Nanobody design against a DUF222 domain-containing protein from Nocardia mangyaensis

The starting design was a 122-residue nanobody that met its target, a DUF222 domain-containing protein from Nocardia mangyaensis (possibly a single domain of it), mainly through CDR2 and CDR3. Every structure and binding outcome described here was computed, and none was measured.

Target sequence: MLRSAPEQHAATVAGQLRLGSGFATAERPDIIERLSSLDNALAAFLSDAVELELSMKDRDRPGQATTLQCWLTGWPRLVSTSSHQALTASLVEVRDDLRRQLDDVKSRNAPQRNRQTL

Starting nanobody: QVQLQESGGGLVQAGDSLRLSCTTSGSISSILVMGWFRQAPGEEREFGASISRQGLINYADSVKGRFTISRDNAKNTVYLQMNSLKAEDTAVYYCAAIGKGASRRSQKYDYWGQGTQVTVSS

The two are predicted to dock like this:
């Protein structure tokens, strides 16, 4: 880490989450709570270097799909999707999938073939 | 406002090792990611390796297992240790950085060094 900066804040769901299409602003507190277990995985990253976006297409219709995206500055985008019709189940699935991807990113293996995403 | 200076390039033989250094100065607290790129004659600049301020490391497939990126925070320096060098590693190697002013979504490097030549003879 290049040193000379004041202490930086760790990333959290509350600080990093943007709601995209398919969600109303009023839903934000409940969504943050349901995704909050991601805070453990995000804690190793700086708030200045992380963005989350949650969106849903075709909400409450056939073809409903939930997408949780995560940008880590300088790293390829991480993407989790769910086709569950129930909102809660879809949030749990994308949350848990993104957590696994973040853990994989943090878990650097001894020299191996480079992969886009772990 | 950030300056990057590479050093350590040169002529080596296939199978040799070489360590490149990139020293930063200026507004170094604004740097989020440091990276190494390379450009062979007639080719586009190619990503090699990167290290973020919190220690996240990424390697291109072509160098993984042979190159190691590391940093020394006390010296404001990032290193690229290149082992088992091959003729195809011949290129100008550039140090680069992403600063805080970039979007969190960015993979675009804002700051670049002048480059250092690495030539691997067989």
């Amino acid at each position: 880490m290049l040193r000379s900066a004041p202490e930086q804040h760790a990333a959290t769901v509350a600080g990093q989450l943007r709601l995209g299409s398919g969600f109303a602003t009023a839903e934000r507190p409940d969504i943050i709570e349901r995704l909050s277990s991601l805070d453990n995985a995000l804690a190793a990253f700086l708030s200045d270097a992380v963005e989350l976006e949650l969106s849903m297409k075709d909400r409450d219709r056939p073809g409903q799909a939930t997408t949780l995206q995560c940008w880590l500055t300088g790293w390829p985008r991480l993407v989790s999707t769910s086709s569950h019709q129930a909102l809660t189940a879809s949030l749990v699935e994308v949350r848990d999938d993104l957590r696994r991807q973040l853990d994989d990113v943090k878990s650097r293996n001894a020299p191996q073939r480079n992969r886009q995403t772990l | 406002q950030v300056q990057l200076q590479e050093s350590g390039g040169g002529l080596v033989q296939a199978g040799d090792s070489l360590r490149l250094s990139c020293t930063t100065s200026g507004s170094i607290s604004s740097i989020l990611v440091m990276g190494w790129f390379r450009q062979a004659p007639g080719e586009e600049r190619e990503f090699g390796a990167s290290i973020s301020r919190q220690g996240l490391i990424n390697y291109a497939d072509s160098v993984k297992g042979r190159f190691t990126i590391s940093r020394d925070n006390a010296k404001n320096t990032v290193y690229l240790q290149m082992n088992s060098l091959k003729a195809e590693d011949t290129a100008v190697y550039y140090c680069a950085a992403i600063g805080k002013g970039a979007s969190r979504r960015s993979q675009k490097y804002d700051y670049w060094g002048q480059g250092t030549q690495v030539t691997v003879s067989s």

Residues are numbered sequentially along each chain, without an antibody numbering scheme. In CDR3, R104 hydrogen-bonded to the target backbone at S47, V50 and T73, while R105 formed salt bridges with target E51 and E53 and K100 formed one with target D48. Binder V33 and I98 rested against target T73, and S106 and Q107 followed the adjoining loop. CDR2 covered a hydrophobic patch made of target F45, L46, W75 and V105. Each trial was compared with the parent sequence, meaning the best design up to that point.

The first trial, Q54E in CDR2, left predicted affinity about the same. Glutamine had lain against target F45 and L46. Glutamate hydrogen-bonded to the L46 backbone but brought a negative charge near target D48, so gain and cost may have cancelled. The parent sequence was retained.

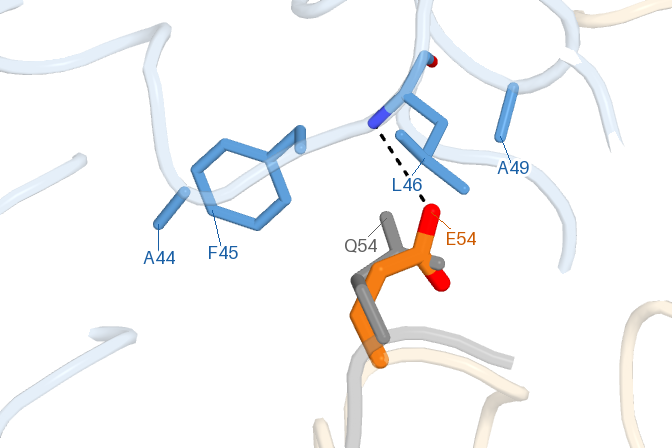
Q54E beside target A44, F45, L46 and A49, with the old side chain in gray, the new one in orange and target residues in blue. Each close-up shows one of several predicted models, with close polar atoms joined by dashes; the discussion ignores those that don't recur across predictions.

I28D in CDR1 was also predicted to make little difference and was not kept. Isoleucine had only grazed target L2 and R3, and aspartate found no lasting partner. Elsewhere, binder L56 reached target N109 and R104 lost its backbone-to-backbone hydrogen bond with target T73.

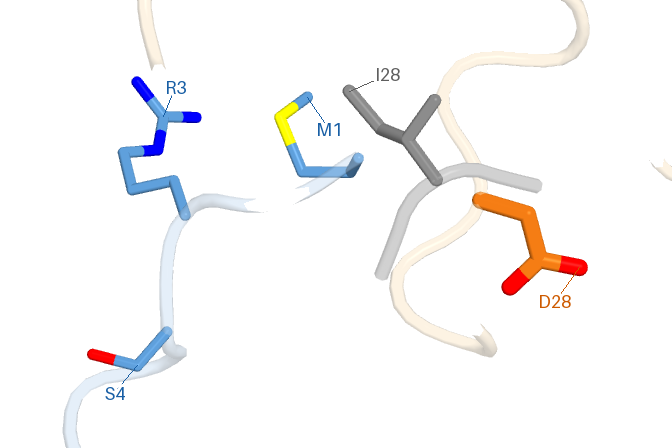
I28D with target M1, R3 and S4.

Q107L in CDR3 was predicted to impair binding and was set aside. Leucine touched target G74 and W75 just as glutamine had, and binder L56 and R104 even gained contacts, so the contacts did not explain the decline. A short, branched, nonpolar side chain may be a poor match for this stretch of loop.

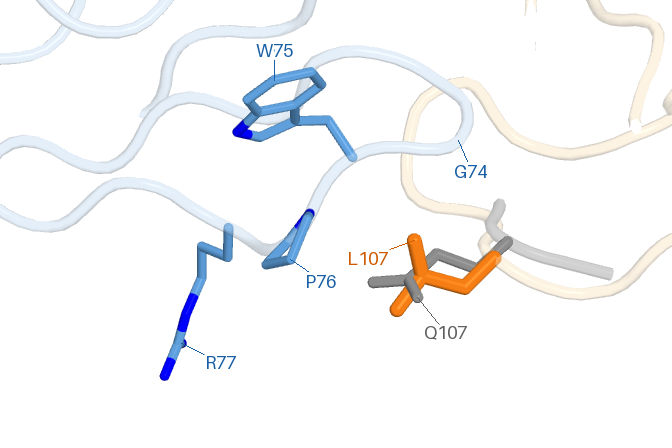
Q107L with target G74, W75, P76 and R77.

The neighboring mutation S106P was predicted to destabilize the complex severely and was rejected. Serine had shared a backbone hydrogen bond with target G74, whereas the variant could not be placed reliably on the target. Proline lacks an amide hydrogen and restricts the backbone, and either property could have disrupted this pairing.

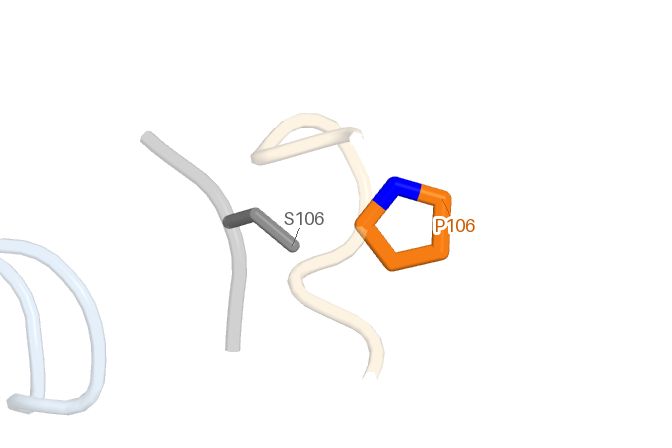
S106P, with the variant overlaid on the parent pose and no target residue near enough to be drawn.

With I31L/I57Q/R105Y/Q107Y, predicted affinity was far lower, and no dependable binding mode emerged. The two isoleucines had been marginal, I31 near target L2 and I57 near target W75 and R108. Binder R105 had paired with the target glutamates, and Q107 had lain along target G74 and W75. Losing the salt bridges was a plausible cause, but this trial could not separate the mutations. None was kept.

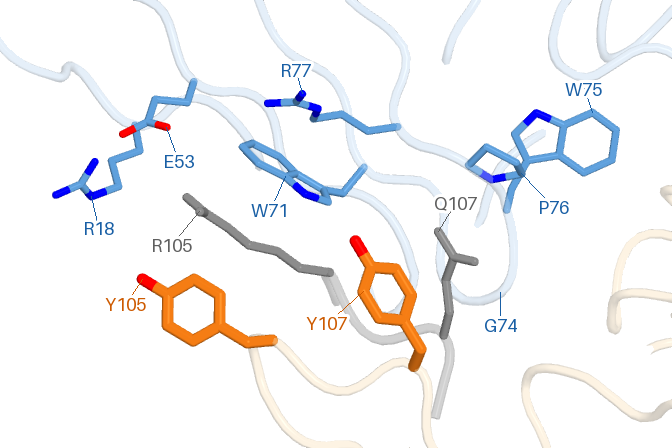
Q107Y and R105Y overlaid on the parent pose, with target R18, E53, W71 and G74 through R77.

I98L in CDR3 was expected to hurt binding badly and was dropped. Isoleucine had rested against target T73, and with leucine the model gave no trustworthy arrangement of the complex. The two residues differ only in where they branch, which suggests that exact shape mattered, either against T73 or in supporting CDR3.

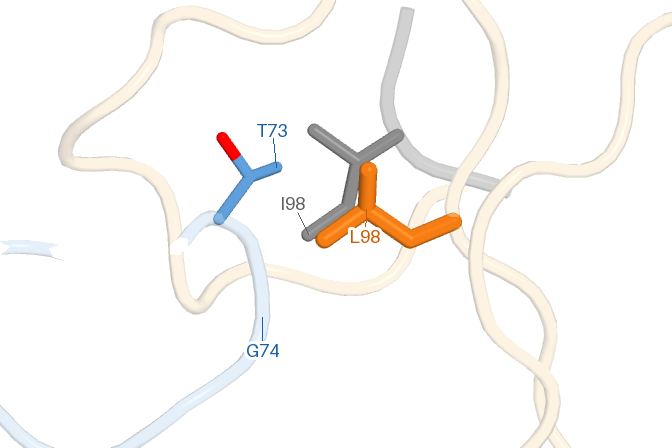
I98L with target T73 and G74.

S29Y/L32R/I51F/Q107R was predicted to improve binding, and it became the parent sequence. Binder position 29 made no stable contact before or after. R32 hydrogen-bonded to the backbone of target D48, which leucine had only brushed, and F51 reached target L2. R107 kept the contacts with target G74 and W75 and extended to P76. The salt bridge to target D48 passed from binder K100 to R53, which also met target R3, while binder L56 gained target N109. More positive charge near an acidic residue and wider coverage of the loop could both have helped, but no single mutation could be credited.

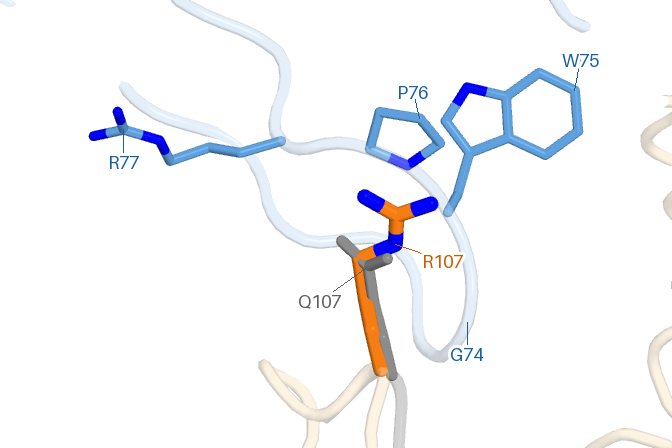
Q107R with target G74, W75, P76 and R77.

Predicted affinity was essentially unchanged by M34V in CDR1, which was not adopted. Methionine had touched target M1 and L2, and the shorter valine reached only L2. That contact with the target's first residue appeared dispensable.

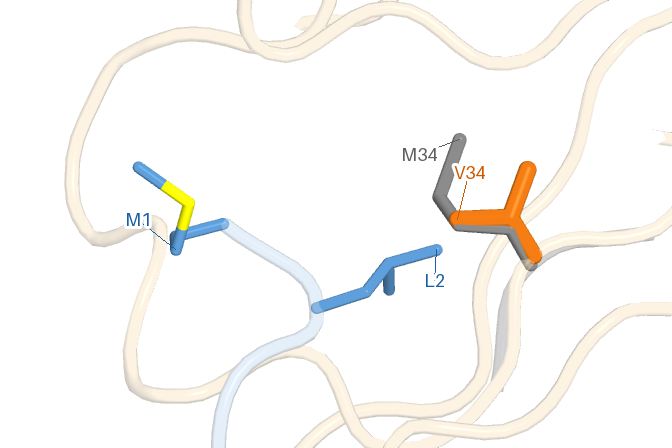
M34V with target M1 and L2.

G55F in CDR2 lowered predicted affinity and was discarded. Like glycine, phenylalanine only skimmed target N109, but the nanobody shifted. Binder R32, N58 and K100 gained contacts, while M34, R53 and N73 lost contacts with target L2 and R3. The ring seemed to add bulk without finding a pocket, and the CDR2 turn may have needed the flexibility of glycine.

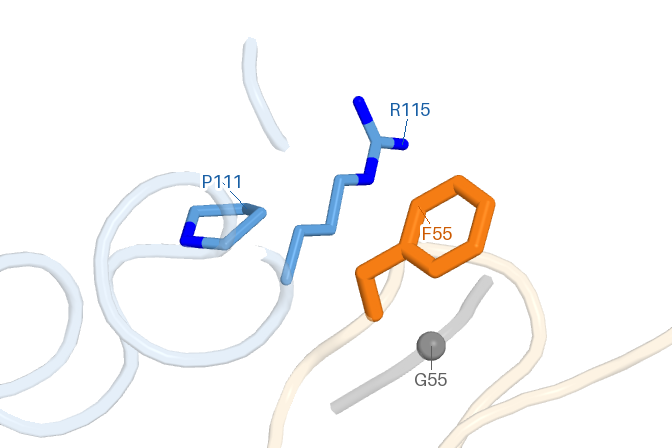
G55F with target P111 and R115.

N58M, also in CDR2, was predicted to stabilize the complex and was carried forward. Asparagine had touched target W75, and methionine covered both W75 and P76. A flexible nonpolar side chain probably suited those two rings better than a short amide did. Binder K64 also ceased to sit near the like-charged target R108, although binder M34 and N73 lost contacts with target L2.

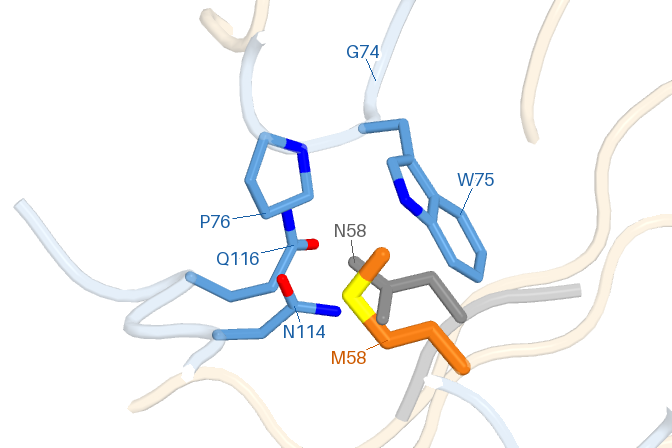
N58M with target G74, W75, P76, N114 and Q116.

Q54E was then tried on this parent sequence, where predicted affinity was higher, and the mutation was kept. Glutamate again hydrogen-bonded to the backbone of target L46 and sat near D48, but now it retained contact with F45. Binder Y29 met target S4, and M34 and F51 engaged target L2, while R104 lost target A49. Binder R32 and R53, both now engaging D48, may have offset the charge repulsion. That would explain why the same mutation had been neutral in the starting design.

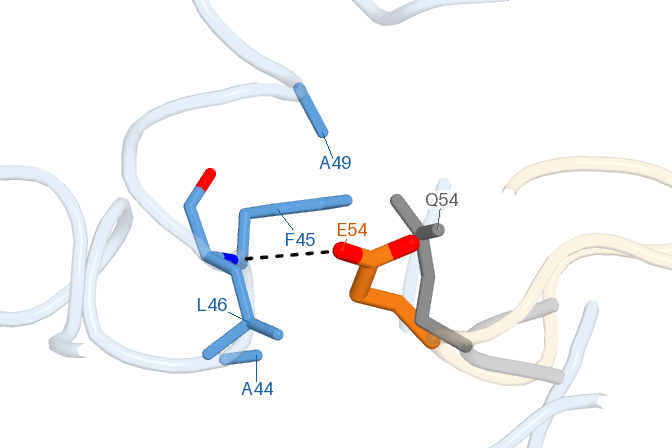
Q54E with target A44, F45, L46 and A49.

R105Y on its own was predicted to impair binding drastically, leaving no credible binding mode, and was rejected. Arginine had lain against target W71 and formed salt bridges with E51 and E53, despite the nearby positive charge of target R18. Tyrosine could offer a ring to W71 but no charge to the glutamates. This mutation might therefore have been enough to account for the earlier result with I31L/I57Q/R105Y/Q107Y.

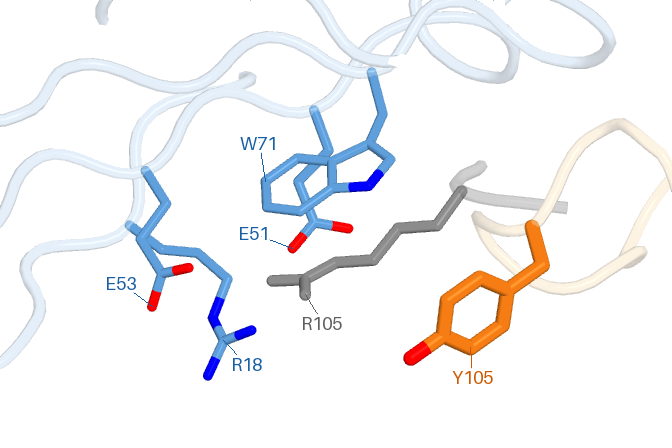
R105Y overlaid on the parent pose, with target R18, E51, E53 and W71.

I98T gave a much lower predicted affinity and was not retained. Threonine failed to hold the contact with target T73. Binder R104 regained target A49 but lost its backbone-to-backbone bond with T73, and binder E54 and N73 lost hydrogen bonds to target L46 and L2, respectively. Threonine branches like isoleucine but is smaller and polar, whereas leucine had kept the size and changed the branching. The position thus appeared to need both the shape and the nonpolar bulk of isoleucine.

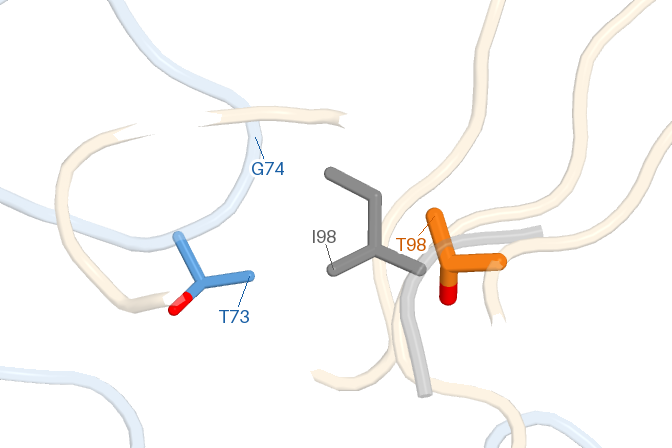
I98T with target T73 and G74.

V33F/E54D/R104Y/R107W was expected to hurt binding greatly, and the parent sequence stood. The variant had no reliably modelled position on the target. It put aromatic rings where binder V33 had met target T73, where R104 had bonded to the target backbone, and where R107 had followed target G74 to P76. It also shortened the acid that reached target L46. Crowding around T73 or loss of the arginine's hydrogen bonds could have been responsible, but the effects were not separable.

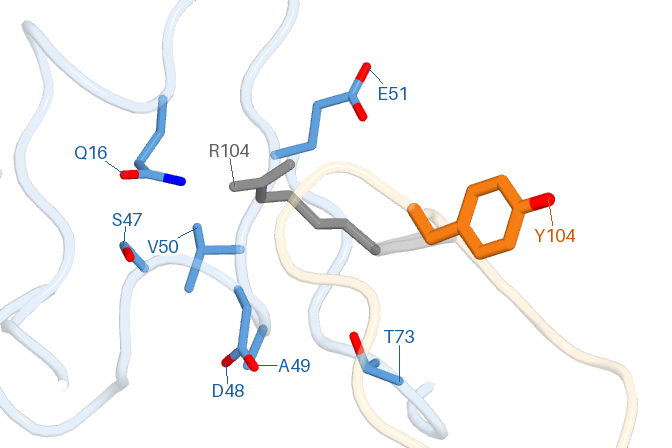
R104Y overlaid on the parent pose, with target Q16, S47 through E51, and T73.

L56P in CDR2 was predicted to destabilize the complex markedly and was left out. Leucine had spanned target F45, W75 and V105, while proline reached only F45. The nanobody moved, separating binder T24 from target M1 and Y29 from target R3 and A5. Proline probably filled too little of the hydrophobic patch and may also have distorted the loop.

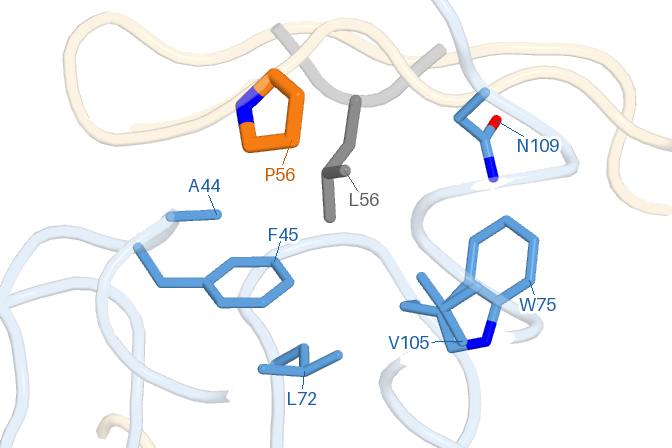
L56P with target A44, F45, L72, W75, V105 and N109.

F51L had no appreciable effect on predicted binding, so phenylalanine stayed. Leucine preserved the contact with target L2, although binder N73 lost a hydrogen bond to the backbone of target M1. An aromatic ring did not seem necessary here.

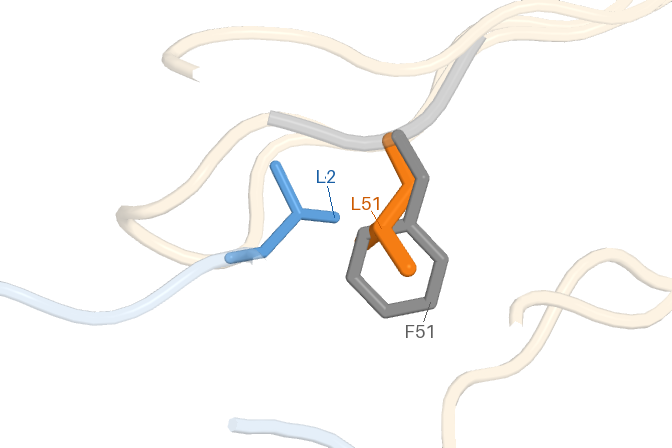
F51L with target L2.

The best design overall carried S29Y/L32R/I51F/Q54E/N58M/Q107R. Its predicted affinity was far higher than that of the starting design, and its interface was modelled with confidence.

Final nanobody: QVQLQESGGGLVQAGDSLRLSCTTSGSIYSIRVMGWFRQAPGEEREFGASFSREGLIMYADSVKGRFTISRDNAKNTVYLQMNSLKAEDTAVYYCAAIGKGASRRSRKYDYWGQGTQVTVSS

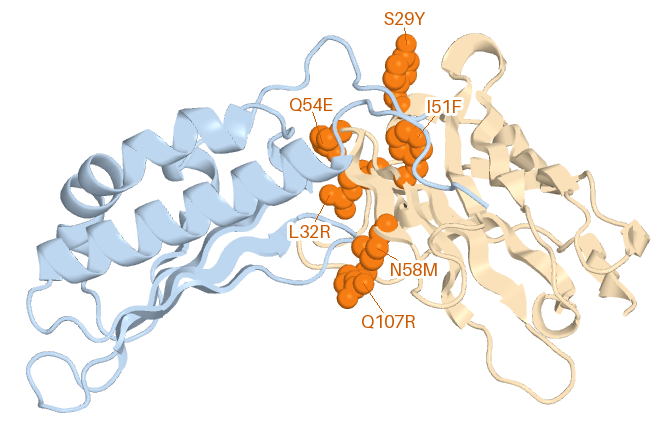
The whole final complex, with the target in pale blue, the binder in pale orange and side chains that differ from the start as orange spheres.

For this target, the predictions favored a CDR3 with isoleucine at 98 against target T73, arginine at 105 facing target E51 and E53, and a backbone at 106 able to pair with target G74. Binder R104 made extensive backbone contacts, though it was never changed alone. In CDR2 they favored glycine at 55, leucine at 56 across target F45, W75 and V105, and methionine at 58 over target W75 and P76. Arginines at 32 and 107 belonged to a favorable combination, and glutamate at 54 was predicted to help only in the later background, where binder R32 and R53 engaged target D48. The binder positions facing the target's N-terminus were more forgiving, with 28 accepting aspartate, 34 valine and 51 leucine. The predictions argued against proline at 56 or 106, leucine or threonine at 98, phenylalanine at 55, leucine at 107, and trading the charge at 105 for tyrosine.